The surface that the antibody covers on Group-specific protein, from Bacillus, runs along a helical face, through a loop and into a further helical stretch. The binder is an Fv, with residues numbered sequentially along each chain.

Target: MPKKKIEDFLTDSEKEELIENYKCLREARTKREANHFGEVVNHLLNKAKKRIIEDAGIPDENAATIQTKRKALF

Starting Fv: VH: EVQLVESGGGLIQPGGSLRLSCAASGLTISSYRMSWVRQAPGKGLEWVSVILNNGNTYYADSVKGRFTISRDNSKNTLYLQMNSLRAEDTAVYYCARRRSTSTSWGQGTLVTVSS VL: DIQMTQSPSSLSASVGDRVTITCQASQDISYNLNWYQQKPGKAPKLLIYDADSLQTGVPSRFSGSGSGTDFTFTISSLQPEDIATYYCQQTQSGSYTFGQGTRLEIK

Structure prediction before any mutation:
Amino acid sequence: MPKKKIEDFLTDSEKEELIENYKCLREARTKREANHFGEVVNHLLNKAKKRIIEDAGIPDENAATIQTKRKALF
Amino acid sequence: EVQLVESGGGLIQPGGSLRLSCAASGLTISSYRMSWVRQAPGKGLEWVSVILNNGNTYYADSVKGRFTISRDNSKNTLYLQMNSLRAEDTAVYYCARRRSTSTSWGQGTLVTVSS
Amino acid sequence: DIQMTQSPSSLSASVGDRVTITCQASQDISYNLNWYQQKPGKAPKLLIYDADSLQTGVPSRFSGSGSGTDFTFTISSLQPEDIATYYCQQTQSGSYTFGQGTRLEIK
């Protein structure tokens, strides 16, 4: 299998949303603004990660374990 | 192709017991969260029980103490032991495999609890 | 357990109409919500996962949105084959509770 990037597991619309919310996150001036835009970014990245896991044929783990480990990397 | 096939449903009197089976093919059931979901005639979906891939089990309050979810990994089969059955347990019982981005369902097996 | 409340309980609409169904959770479930379609005598079919992601093979007229406690499911242009009952399901906790369902009929 060719090596796949995270953007390969997002639709064009999701990629645009990710870019926009990263920009908003970078420009945020308050902790509450940063938390808001960060939540949207994490949602999109979590969708991509779930799609990667399913595409690779990796068996599911307990949801809490997966979410805890992935949070620090993306 | 993933297939889940439920069996063991039937007519039973109140207070009786039944064991439902869900035979799986195209997947290894110990690798996934496996659930039982039921639907009473003309009613909505009701979650019943789950067994996690690590073996931990959880139950809806309505069945706690009466139903037991289990699996036999050598037969790739999920079970629901139902004891002390009541009329309100009458339903079609589905087994379901949950993945991160999908859920596979069996076709269901009917349990009727009636005098 | 997390309670899920769907609205409306039933709905009649014409072919081509935009249909909207809502679902409210009793506590914050983030994006952890699925939408299912069920036709009589059949097992439920997953349409939308994680609030807004379309399952593979599902027509693009179906969509979902929302986060936290308030979620919306939309059919942009109703088709005759969309007659079904629709359910939301929270996937935040292990109890995986469902909404009570919305029965959709064509006028």

All structures and outcomes here are computed, not measured, and real binding may differ. The starting design, which the prediction cannot place reliably on the target, is the initial running best.

## Trial 1: CDR-H1 and CDR-L1

Heavy S31L + light Y31S ranks lower than the start. One loop gains a hydrophobic side chain and the other loses an aromatic ring, but neither design docks convincingly, so contacts offer no explanation.

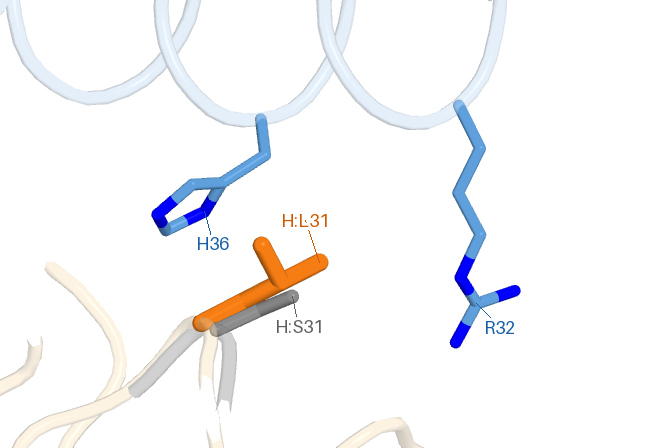
Heavy S31L is shown with target R32 and H36, with the old side chain gray, the new one orange and target residues blue. Throughout, dashed lines are the polar contacts of just the one model drawn; some don't hold up in repeat predictions, and the text doesn't count them.

## Trial 2: CDR-H3 and CDR-L1

Heavy S100K + light Y31T underperforms in silico. Lysine adds positive charge to CDR-H3, while threonine replaces the tyrosine ring with a small polar group. The binding mode remains unresolved.

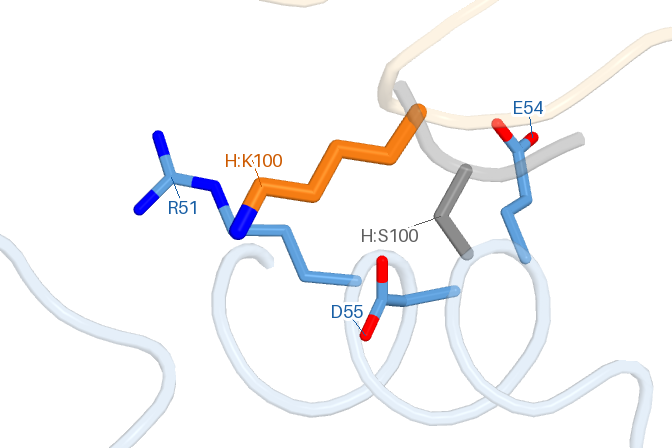
Heavy S100K is shown with target R51, E54 and D55.

## Trial 3: CDR-H3 and CDR-L2

Heavy R98H + light S53Q is computed to be unfavorable. The pair trades arginine for a mostly neutral ring and lengthens a polar side chain, with no dependable placement in which to interpret either.

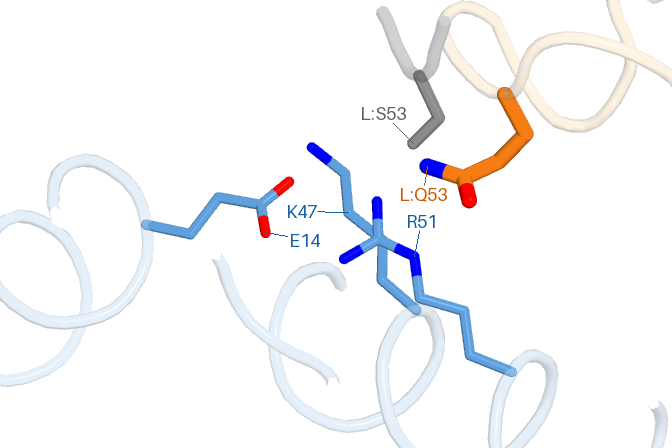
Light S53Q is shown with target E14, K47 and R51.

## Trial 4: CDR-H1 and CDR-L2

Heavy Y32W + heavy R33W + light D52H comes out behind in the prediction. Adjacent tryptophans supply ample aromatic surface and each chain loses a charge, but no clear interface forms.

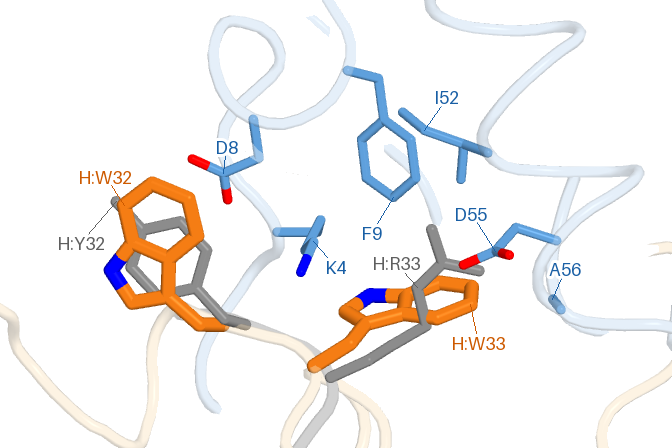
Heavy R33W and Y32W are shown with target K4, D8, F9, I52, D55 and A56.

## Trial 5: CDR-L3

Light S93N ranks about level with the start. Exchanging a hydroxyl for an amide leaves the docking uncertain, and serine is kept.

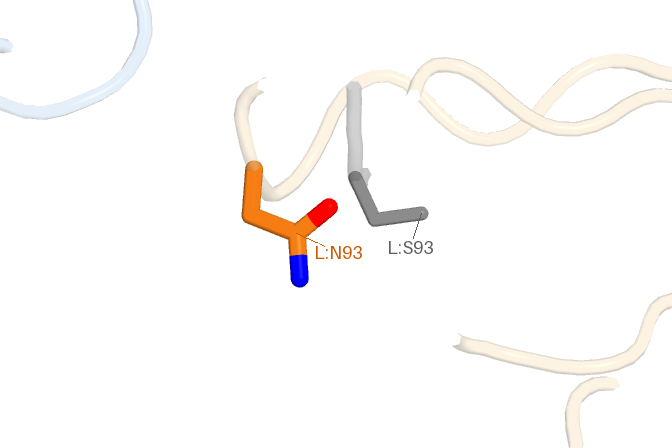
Light S93N is shown, with no target residue near enough to draw.

## Trial 6: CDR-H1, light framework and CDR-L2

Heavy S31I + light Y49F + light S53V is predicted to bind worse. Each mutation removes a hydroxyl and makes the surface more hydrophobic, without settling the antibody on a site. The start remains the running best.

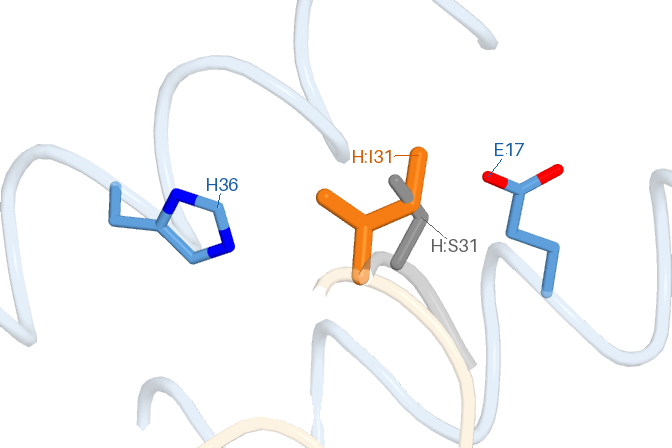
Heavy S31I is shown with target E17 and H36.

## Trial 7: CDR-H3

Heavy S102E ranks lower. It introduces a negative charge late in the loop, but no trustworthy contacts are available to explain the cost.

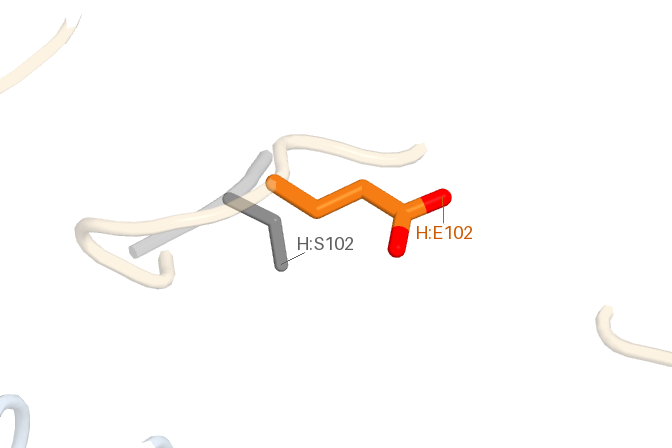
Heavy S102E is shown, with no target residue within drawing range.

## Trial 8: CDR-H2, CDR-H3 and light framework

Heavy N54S + heavy S100D + light Y49W outperforms the start in silico by a wide margin and becomes the running best. A defined complex now appears. Light W49 lies against target K47, K50 and R51, heavy D100 rests against target K50, and heavy S54 has no consistent partner.

A broad indole suits the long aliphatic stems of lysine and arginine, and an aspartate plausibly suits their positive surroundings. Because the mutations arrive together, none can claim the gain alone.

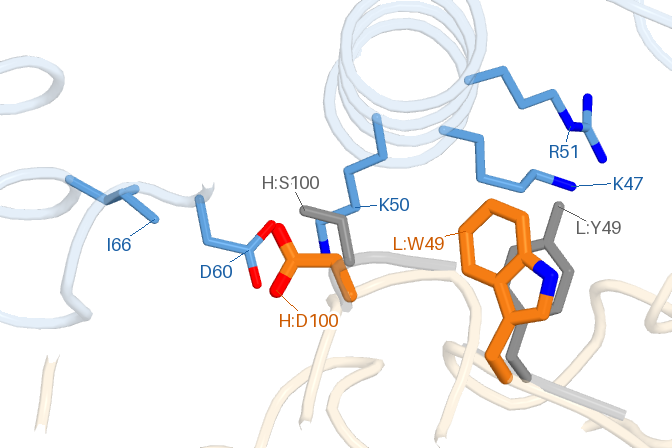
Heavy S100D and light Y49W are shown with target K47, K50, R51, D60 and I66.

## Trial 9: CDR-H3 and CDR-L1

Heavy T101L + light Y31R ranks far lower than the running best. Heavy T101 touches target K50 and hydrogen-bonds to target E54, while light Y31 leans on target H43. The variant has no reliable placement. Leucine cannot supply that hydrogen bond, and arginine brings positive charge toward a basic helix, so either could be responsible.

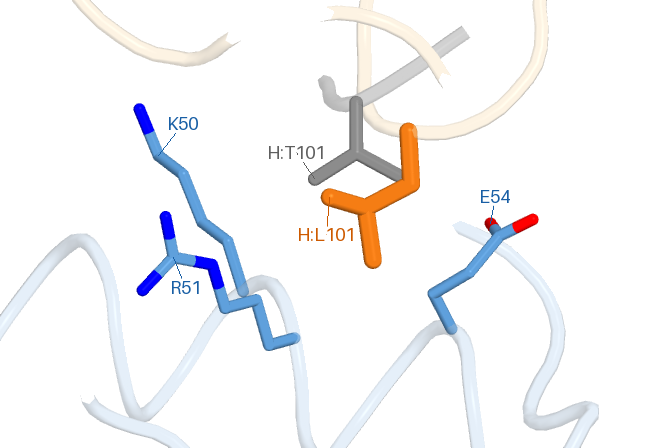
Heavy T101L is shown with target K50, R51 and E54.

## Trial 10: CDR-H1

Heavy Y32Q comes out ahead in the prediction and joins the running best. Neither tyrosine nor glutamine maintains a contact with the target, so the interface does not explain the gain. An indirect effect on the loop is possible.

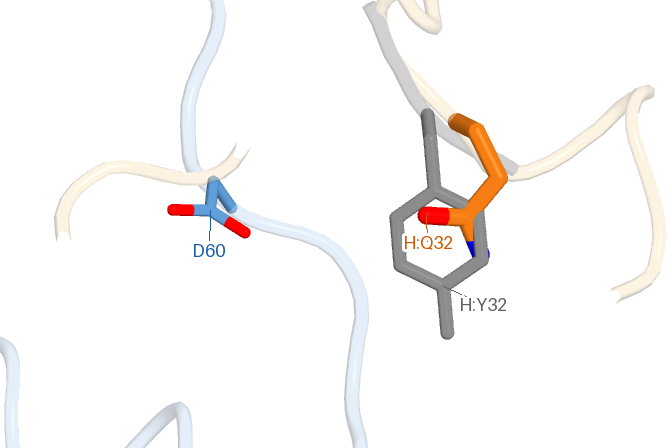
Heavy Y32Q is shown with target D60.

## Trial 11: CDR-H1

Heavy R33Y is predicted to bind much worse. Arginine forms a salt bridge with target D60, whereas tyrosine merely rests against that residue. Contact survives without the charge pairing, which suggests that this position needs a positive group more than it needs bulk.

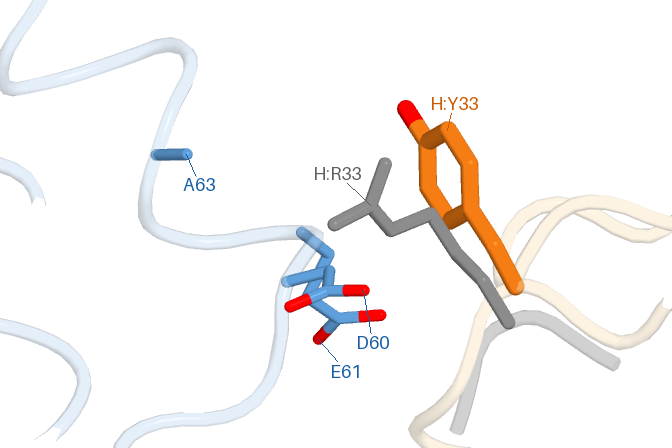
Heavy R33Y is shown with target D60, E61 and A63.

## Trial 12: CDR-H3

Heavy R99N is computed to be strongly unfavorable. The arginine lies against target E54 and D60, forms a salt bridge with E54 and hydrogen-bonds to the backbone of target I58. With asparagine, the docking becomes uncertain. A short, neutral amide probably lacks both the reach and the charge to link helix and loop.

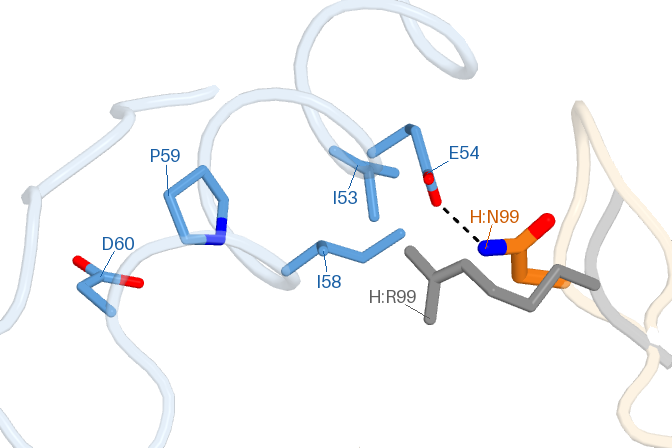
Heavy R99N is shown with target I53, E54, I58, P59 and D60.

## Trial 13: CDR-L2

Light D50Q underperforms badly in silico. Aspartate makes a salt bridge with target K50, and the glutamine variant loses its defined binding mode. Glutamine is still polar but is longer and uncharged, so polarity alone appears insufficient opposite this lysine.

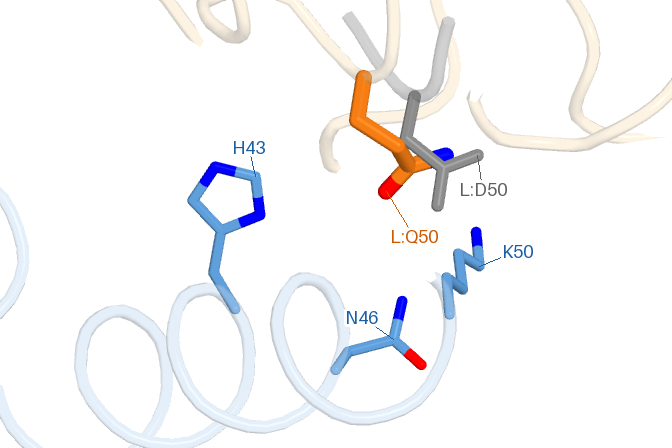
Light D50Q is shown with target H43, N46 and K50.

## Trial 14: CDR-H2 and CDR-H3

Heavy L52D + heavy R98K ranks higher, and both mutations enter the running best. Heavy D52 sits against target N62, as the leucine did. Heavy K98 grazes target D60, where the arginine had no persistent contact.

Aspartate may be a better neighbor for the polar asparagine, and lysine keeps a positive charge near the acidic loop. The contact changes are modest, and the two contributions cannot be separated.

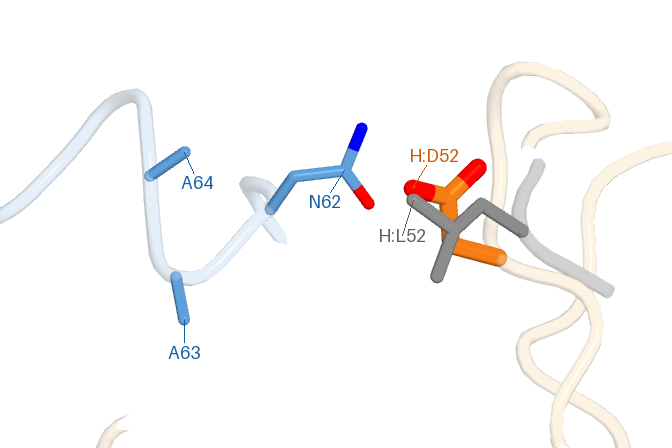
Heavy L52D is shown with target N62, A63 and A64.

## Trial 15: CDR-L1 and CDR-L2

Light Y31F + light D50N comes out far behind in the prediction, with no dependable complex. Phenylalanine keeps the ring that meets target H43 but drops the hydroxyl. Asparagine keeps the shape of light D50 but cannot form its salt bridge with target K50. Given trial 13, the lost charge is a likely cause, although phenylalanine may contribute.

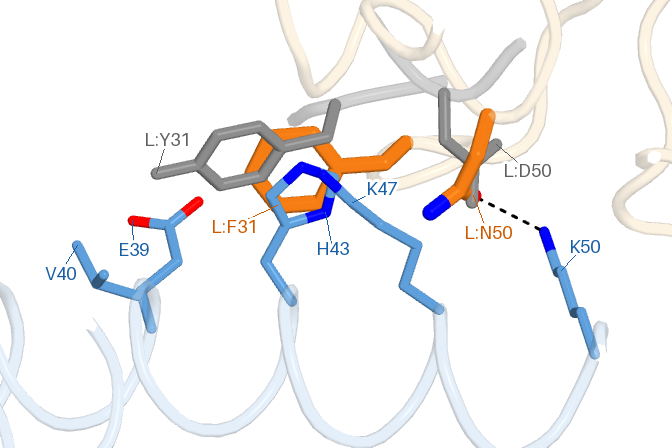
Light D50N and Y31F are shown with target E39, V40, H43, K47 and K50.

## Trial 16: CDR-H2 and CDR-L1

Heavy S54T + light Y31L + light N32Q is predicted to bind far worse. In the running best, heavy S54 now hydrogen-bonds to target N62, light Y31 contacts target H43, and light N32 brushes target K50. The variant cannot be placed with confidence. Added branching, a lost ring or a longer amide could each disturb the fit.

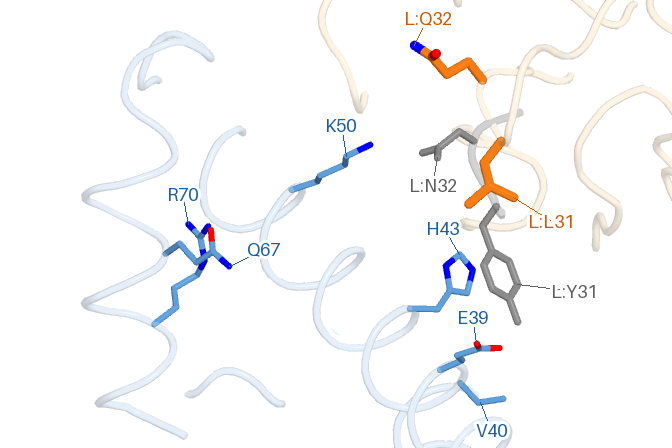
Light Y31L and N32Q are shown with target E39, V40, H43, K50, Q67 and R70.

## Trial 17: CDR-H3

Heavy R99Y + heavy D100Q ranks lower, and the antibody shifts on the target. Heavy R99, by now salt-bridged to both target E54 and D60, gives way to a tyrosine that only lies against E54. The hydrogen bond to the target I58 backbone also goes.

Heavy D100 contacts target K50 and hydrogen-bonds through backbone to target D60, despite the nearby like charge. Heavy Q100 avoids that repulsion, touches target K50 and I53, and moves the backbone bond to target E54.

Heavy T101 gains contacts with target R51 and E54, including a backbone bond to the latter. However, heavy R33 loses its salt bridge to target D60, and heavy N53 its bond to that residue's backbone. The added helix contacts apparently fail to repay the weakened hold on the loop.

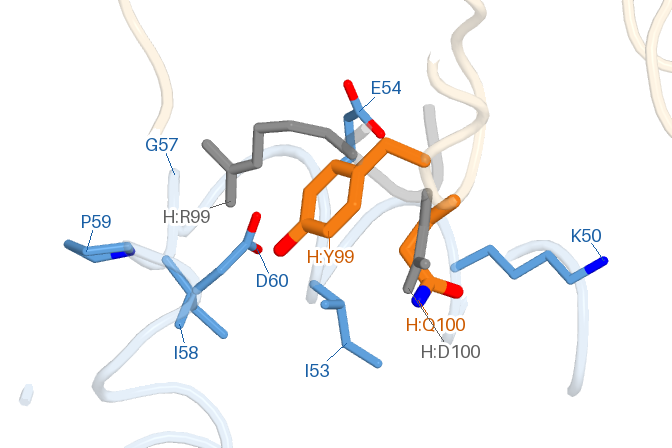
Heavy R99Y and D100Q are shown with target K50, I53, E54, G57, I58, P59 and D60.

## Trial 18: CDR-L1 and CDR-L2

Light S30M + light S53P is computed to be highly unfavorable. Light S30 only skims target E39, whereas light S53 sits against target K47 and hydrogen-bonds to it. The variant's placement is unresolved. Proline removes the hydroxyl and constrains the backbone, a plausible cause, though the larger methionine may also interfere.

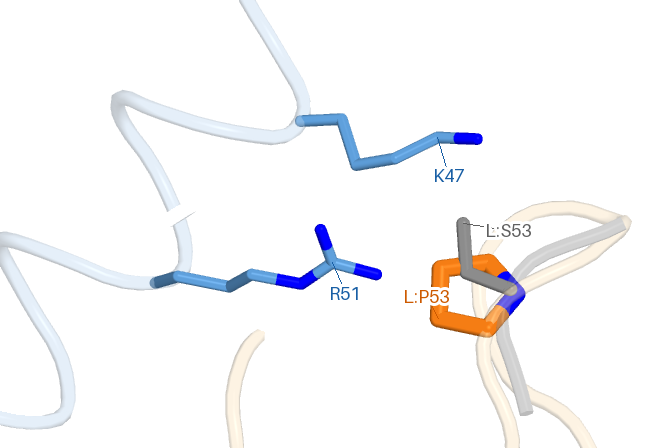
Light S53P is shown with target K47 and R51.

## What the target wants

The overall best is the design from trial 14, carrying heavy Y32Q + L52D + N54S + R98K + S100D and light Y49W. It ranks far higher than the start, and its interface is predicted with moderate confidence.

Final Fv: VH: EVQLVESGGGLIQPGGSLRLSCAASGLTISSQRMSWVRQAPGKGLEWVSVIDNSGNTYYADSVKGRFTISRDNSKNTLYLQMNSLRAEDTAVYYCARKRDTSTSWGQGTLVTVSS VL: DIQMTQSPSSLSASVGDRVTITCQASQDISYNLNWYQQKPGKAPKLLIWDADSLQTGVPSRFSGSGSGTDFTFTISSLQPEDIATYYCQQTQSGSYTFGQGTRLEIK

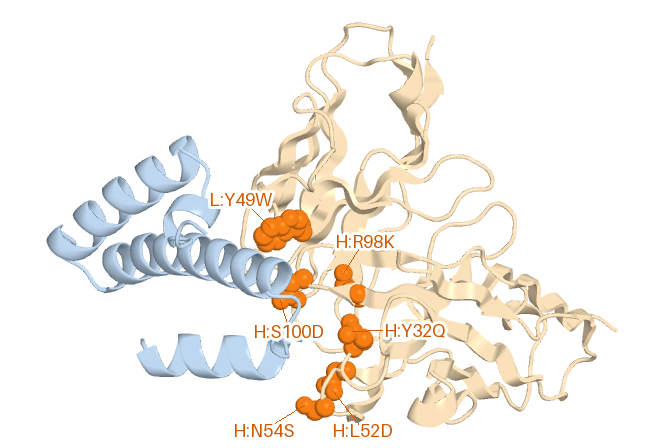
The final complex is shown with the target pale blue, the binder pale orange and side chains that differ from the start as orange spheres.

The predictions favor a binder that matches two oppositely charged regions. On the acidic side, they favor arginine at heavy 33 for target D60 and the E61 backbone, and at heavy 99 for target E54, D60 and the I58 backbone. On the basic side, they favor aspartate at light 50 for target K50. Single mutations support all three choices.

The other preferences are less well isolated. Light W49 spreads an aromatic face over target K47, K50 and R51, light D52 engages target H43 and K47, and light Y31 meets target H43. Compact polar side chains complete the modelled interface: light S53 at target K47, heavy D100 and T101 around target K50, E54 and D60, and heavy D52, N53 and S54 along the loop.

The predictions disfavor neutralizing the salt-bridging residues, even with similar polar groups or large rings. More tentatively, they disfavor replacing light Y31 or putting bulkier or more rigid residues in place of the small hydrogen-bonding ones.